Engineer: The target is the putative auto-transporter adhesin head GIN domain-containing protein from Sphingomonas: MRNILLTTLAVVTLSVPATGAERVATPAFRSIQLMGGGRVTVRPGPVQRVTILTGSSAFTQMRVDRSGQLRIAACNNRCPRNYDLQILIEAPRLPDMAISGGGEIAVARGFAPESDVAAAIRGGGVIDALQVQTRTASAAISGGGVIKVRASSSLNAAIRGGGEVGYVGNPQVSSAISGGGGLRRLR

The starting minibinder is: GIRYRVIDRDPDEPGNYAVSIRLDASVTSEEIIRAWEDAVDRGVDPIRFIRVLMREAARAFADDEEKRALVGATVSLLFERQKERAR

The predicted pose of the binder on its target:
């Protein structure tokens, strides 16, 4: 009984510290290129902000080039085996998006409608922009991969290889497709 | 050929450049690649150029599948050029 009473009076709530996210300072950028894997989520925010949620800038290199493109090299020469990279990007407007060599970019809900968006994949990967309404979407795939967009007026697609562009809406479609890939209306 | 103009649309945001593109039926892949390289060197986002290019090809070549395919193939070459510039 004495040990139970002492335990009751001295109940210590074990708090687990939140896993630290790593804020990465970057110059302003207008587009994103994800290279070599990882997962990027893009969501609206009042200011541009880049956060590594899983992983570390010790292994993932980020640079904004002269044209205003944020380049994310997922893994340098020293990554742990099974390195898991998740990045959150917040911006007031949706940047254009590209993948080279693999990875995923997904657009969260909440962006205002966009007049134009561009999405491009070389190699493989997924760009899922279904959550943003666009008037015109331009999608380009060389190799494999999947781009998903929502377009109300126009969809311009260029596909070489086995990739797929999926779309929602009833846009006018202009396409150039070479290889076994294709366009598919999702709804 | 290809005609293009690099336009600074927002002087208060350095590096926020636009491009306008016009194509005609005589255009070649080499002309498009050179235009892309010049525009990128002058500050145009490489993916934005591709977006404007694809939109102009849809307009200019609405009834010309062969020319739309030329532009599509050229877009793939631009991805190769983008990768090379990053090295």
């Amino acid at each position: 009984m004495r040990n139970i009473l002492l335990t009751t009076l001295a109940v210590v709530t074990l708090s687990v510290p939140a896993t630290g996210a790593e804020r990465v300072a970057t110059p302003a950028f207008r587009s994103i290129q994800l290279m070599g894997g990882g997962r990027v989520t893009v969501r609206p925010g009042p200011v541009q902000r880049v956060t590594i949620l899983t992983g570390s800038s010790a292994f993932t290199q980020m640079r904004v080039d002269r044209s205003g493109q944020l380049r994310i090299a997922a893994c340098n020469n020293r990554c742990p085996r099974n390195y898991d990279l998740q990045i959150l990007i917040e911006a007031p407007r949706l940047p254009d998006m590209a993948i080279s060599g693999g990875g995923e970019i997904a657009v969260a809900r909440g962006f205002a409608p966009e007049s134009d968006v561009a999405a491009a994949i070389r190699g493989g990967g997924v760009i899922d922009a279904l959550q943003v309404q666009t008037r015109t979407a331009s999608a380009a795939i060389s190799g494999g991969g999947v781009i998903k967009v929502r377009a109300s007026s126009s969809l311009n697609a260029a596909i070489r290889g086995g990739g797929e562009v999926g779309y929602v809406g009833n846009p006018q479609v202009s396409s150039a497709i070479s290889g076994g890939g294709g366009l598919r209306r999702l709804r | 050929g290809i005609r293009y103009r690099v336009i600074d649309r927002d002087p208060d945001e350095p590096g926020n450049y636009a491009v306008s593109i016009r194509l005609d039926a005589s255009v070649t892949s080499e002309e498009i690649i050179r235009a892309w390289e010049d525009a990128v060197d002058r500050g145009v986002d490489p993916i934005r150029f591709i977006r404007v290019l694809m939109r102009e090809a849809a307009r200019a070549f609405a009834d010309d599948e062969e020319k739309r395919a030329l532009v599509g193939a050229t877009v793939s070459l631009l991805f190769e050029r983008q990768k090379e510039r990053a090295r």

Analyst: All structures and outcomes here are computed predictions, not measurements.

Engineer: What does G15D do in the binder's loop?

Analyst: This candidate is predicted to bind more weakly. Gly15 makes a backbone hydrogen bond to target Arg30, whereas Asp15 only grazes target Asp65 and Arg71. The binder shifts, losing its Asn16 contact with target Arg30 and its Arg51 salt bridge to target Asp116. The starting design remains the template.

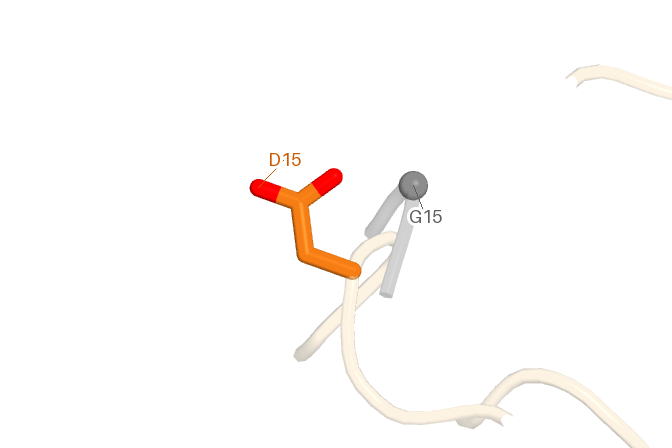
G15D, with the old binder overlaid on the new pose, the old side chain gray and the new orange; target residues, blue elsewhere, are too distant to draw. Each close-up shows one of several predicted models, with close polar atoms joined by dashes; the text goes by what most predictions agree on, which may be fewer bonds.

Engineer: And A58L, in helix 2?

Analyst: It is predicted to bind far more weakly. Ala58 lightly touches target Asn156 and Ser174, and with leucine no reliable pose emerges. There may be too little room for a larger side chain.

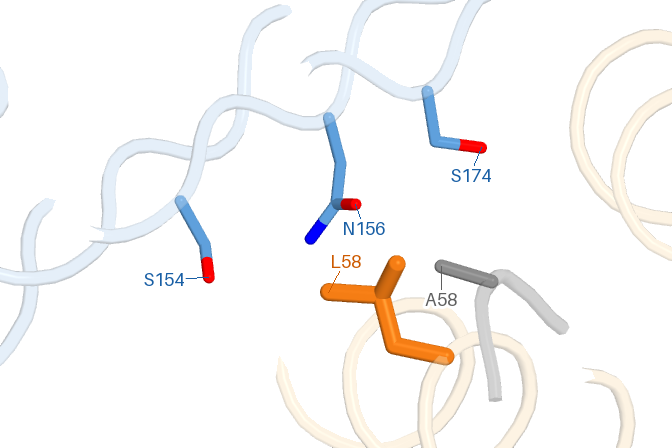
A58L beside target Ser154, Asn156 and Ser174.

Engineer: What about F79Y, in helix 3?

Analyst: Weaker binding is predicted. Phe79 rests against target Ala120, Arg122 and Ala140; tyrosine keeps the alanines but loses Arg122. Its added hydroxyl may fit this largely nonpolar patch poorly.

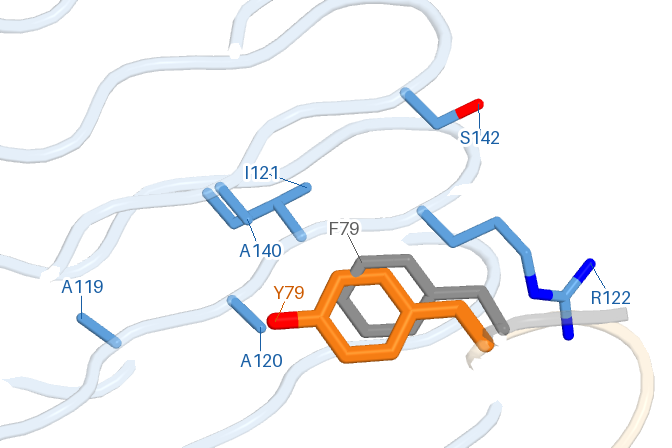
F79Y near target Ala120, Arg122 and Ala140.

Engineer: How does I47R fare in helix 2?

Analyst: The candidate is predicted to bind much more weakly. Ile47 lies against target Ala98, while arginine leaves the binder without a dependable pose. Burying a long, charged side chain there is probably costly.

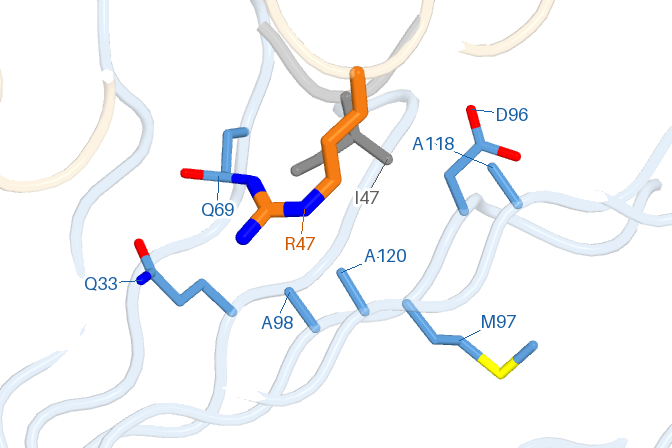
I47R with target Asp96, Met97 and Ala98.

Engineer: And R68S, in helix 3?

Analyst: With serine, the design is predicted to bind more weakly. Arg68 skims target Ser174, Ser175 and Ala176, but Ser68 reaches only Ala176. Length may matter, though such faint contacts explain little.

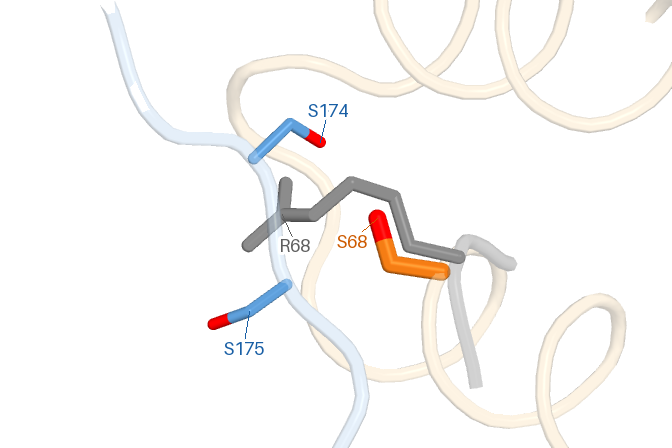
R68S near target Ser174 and Ser175.

Engineer: What happens with K83D, further along that helix?

Analyst: It is predicted to bind far more tightly and becomes the template. Lys83 puts a positive charge beside target Arg122. Aspartate instead forms a salt bridge with that arginine, packs against it, and hydrogen-bonds to target Gln33 and Ser100. Binder Ala86 also gains contact with target Arg71. Turning repulsion into attraction likely explains much of the gain.

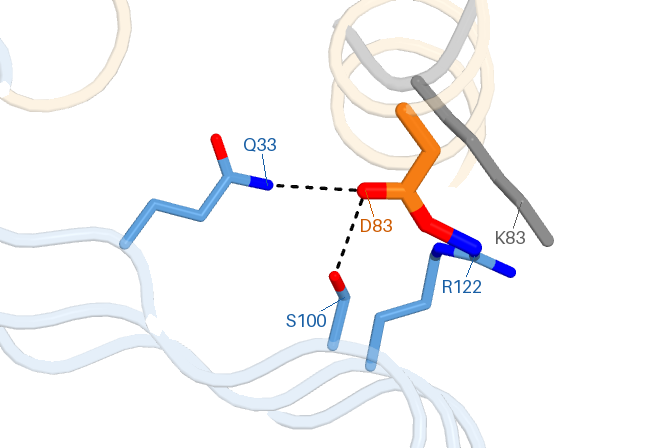
K83D with target Gln33, Ser100 and Arg122.

Engineer: What does D41E do in helix 1?

Analyst: Predicted binding is about the same, so the template keeps Asp41. Both residues make a backbone hydrogen bond to target Arg66, and the longer glutamate adds a salt bridge to it. Competition from water may leave that pairing worth little.

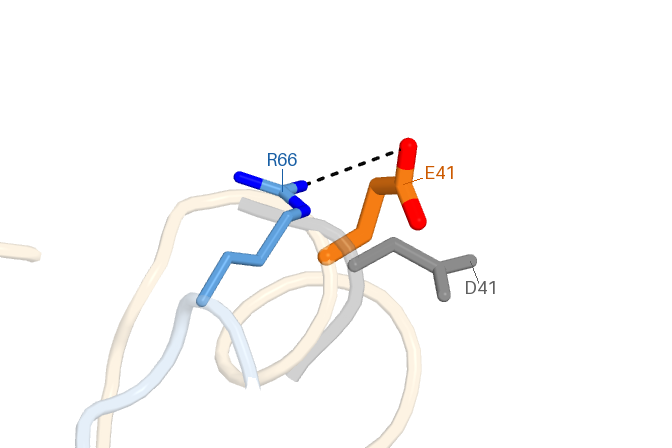
D41E beside target Arg66.

Engineer: And R55A, in helix 2?

Analyst: It is predicted to bind about as tightly as the template, which stays. Arg55's salt bridge to target Asp116 gives way to a glancing contact with target Asn156. The bridge may be dispensable, or a new backbone hydrogen bond from binder Arg85 to target Arg71 may compensate.

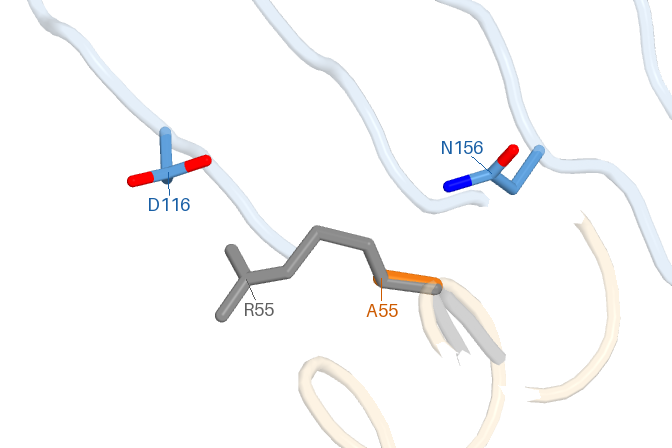
R55A near target Asp116 and Asn156.

Engineer: What about R55Q?

Analyst: Again, predicted binding hardly changes, and Arg55 stays. Glutamine replaces the salt bridge with a hydrogen bond to target Asp116 and leans on target Thr136. Elsewhere, binder Glu80 takes over from Asp83 in packing against target Arg122. Position 55 apparently needs no positive charge.

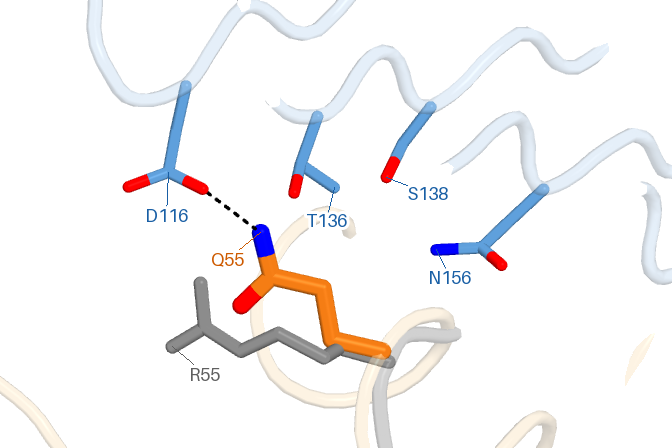
R55Q with target Asp116 and Thr136.

Engineer: How does I47T compare?

Analyst: This one is predicted to bind more weakly. In the template, Ile47 packs against target Asp96 and Ala98; threonine trades that for a hydrogen bond to target Gln69. The polar contact seemingly cannot repay the lost packing.

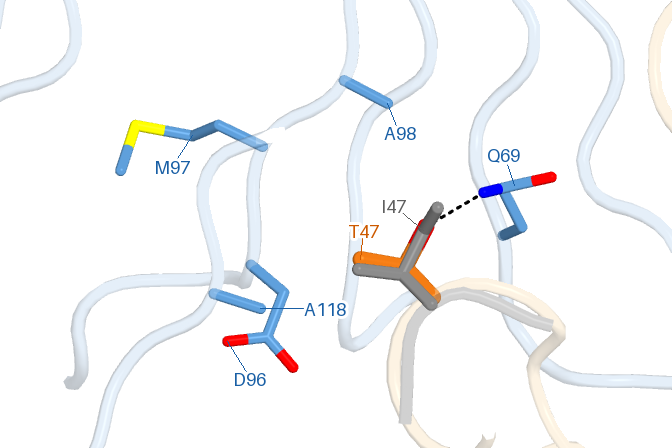
I47T near target Gln69, Asp96 and Ala98.

Engineer: And A58L, now with Asp83 in the template?

Analyst: Far weaker binding is again predicted. This time leucine has a modelled position, pressed against target Asn156 and Ser174, which alanine only brushes. More contact need not help: a bulky hydrophobic group may crowd these polar residues or keep water from them.

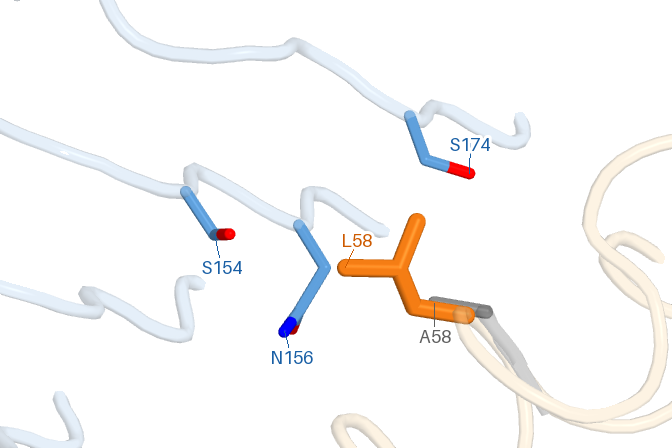
A58L with target Ser154, Asn156 and Ser174.

Engineer: What does I47L give?

Analyst: The candidate is predicted to bind more tightly, and the mutation joins K83D in the template. Leucine keeps the packing against target Asp96 and Ala98 and adds Met97. Binder Glu80 now packs against target Arg122, and binder Arg85 gains a backbone hydrogen bond to target Arg71. Given the arginine and threonine results, this site seems to favor a hydrophobic side chain, with leucine's branching fitting better than isoleucine's.

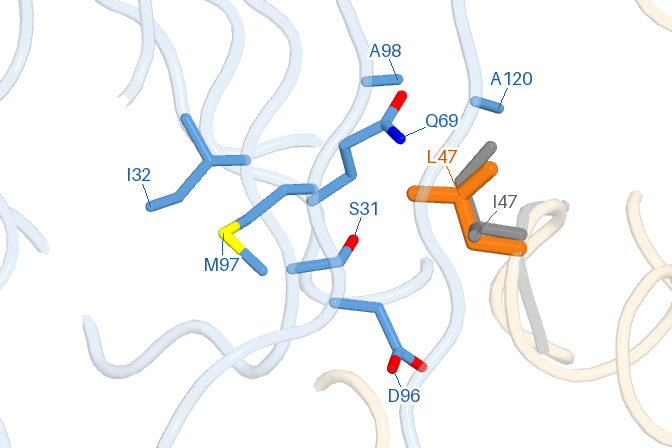
I47L beside target Asp96, Met97 and Ala98.

Engineer: And A73G, in helix 3?

Analyst: Little change in binding is predicted, so Ala73 stays. Alanine rests on target Arg160, which glycine scarcely reaches. That methyl group appears to contribute little.

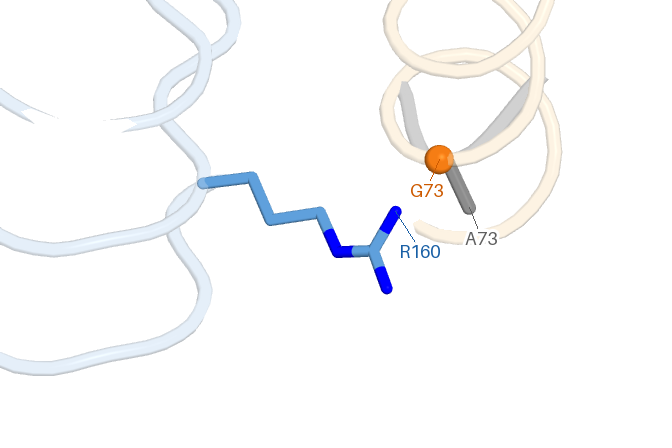
A73G near target Arg160.

Engineer: What about N16D, in the loop?

Analyst: It is predicted to bind about equally well and is not carried forward. Asn16 only grazes target Arg30 in this template, and aspartate makes no lasting contact. An opposite charge nearby does not guarantee a salt bridge.

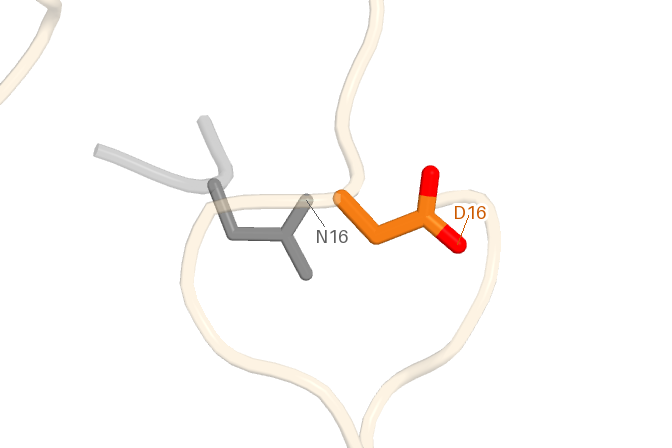
N16D, with the old binder overlaid on the new pose and no target residue close enough to draw.

Engineer: And D45N, in the loop before helix 2?

Analyst: Predicted binding stays level, and Asp45 remains. Asparagine preserves the hydrogen bond to target Ser31, removes a negative charge near target Asp96, and bonds to the backbone of target Ser67. Binder Arg51 gains packing against target Val117, but binder Gln82 loses its hydrogen bond to target Gln33. These changes may offset one another.

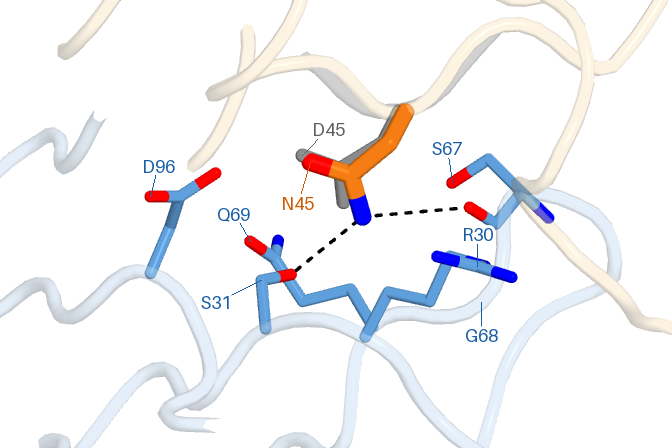
D45N with target Ser31, Ser67 and Asp96.

Engineer: How does F79L fare?

Analyst: With leucine, the candidate is predicted to bind more tightly and becomes the template. Leu79 stays against target Ala120 and Arg122 but gives up Ala140, and binder Gln82 loses its hydrogen bond to target Gln33. The contacts alone do not explain the gain. Since tyrosine does worse, a smaller nonpolar side chain may simply sit more comfortably.

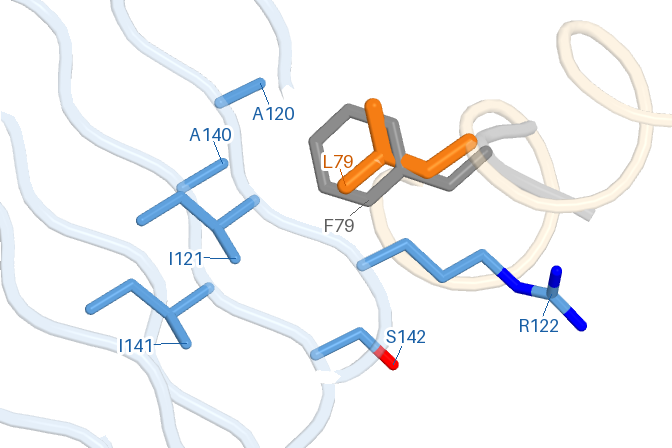
F79L near target Ala120, Arg122 and Ala140.

Engineer: Which design ranks best overall?

Analyst: The one carrying I47L, F79L and K83D, which has a confidently modelled interface and is predicted to bind far more tightly than the start: GIRYRVIDRDPDEPGNYAVSIRLDASVTSEEIIRAWEDAVDRGVDPLRFIRVLMREAARAFADDEEKRALVGATVSLLLERQDERAR

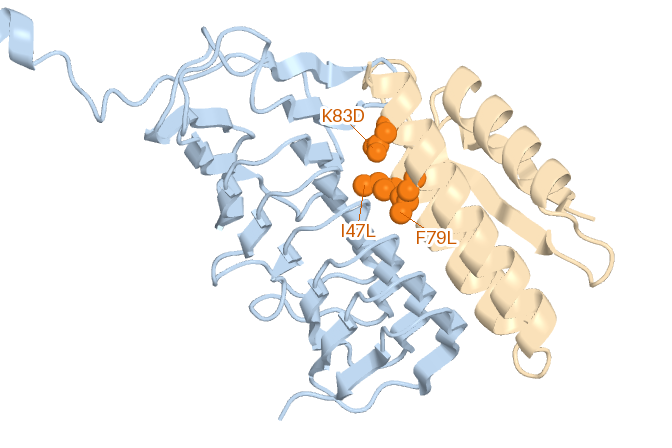
The final complex, with the target pale blue, the binder pale orange and the mutated side chains as orange spheres.

Engineer: What does this target want from a binder?

Analyst: The predictions favor negative charge beside target Arg122, supplied by binder Asp83 alongside Glu80. They also favor medium-sized hydrophobic side chains on the alanine-rich strands: Leu47 against target Asp96, Met97 and Ala98, and Leu79 against target Ala120 and Arg122. Binder Arg51 bridges target Asp96 and Asp116, and binder Met54 covers target Asn156 to Ala158, though no candidate tests either.

Elsewhere on the binder, they favor keeping Gly15, a small Ala58 and a long Arg68, while positions 16, 41, 45, 55 and 73 tolerate the mutations tried. They disfavor lysine at 83, arginine or threonine at 47, tyrosine at 79, aspartate at 15 and leucine's bulk at 58.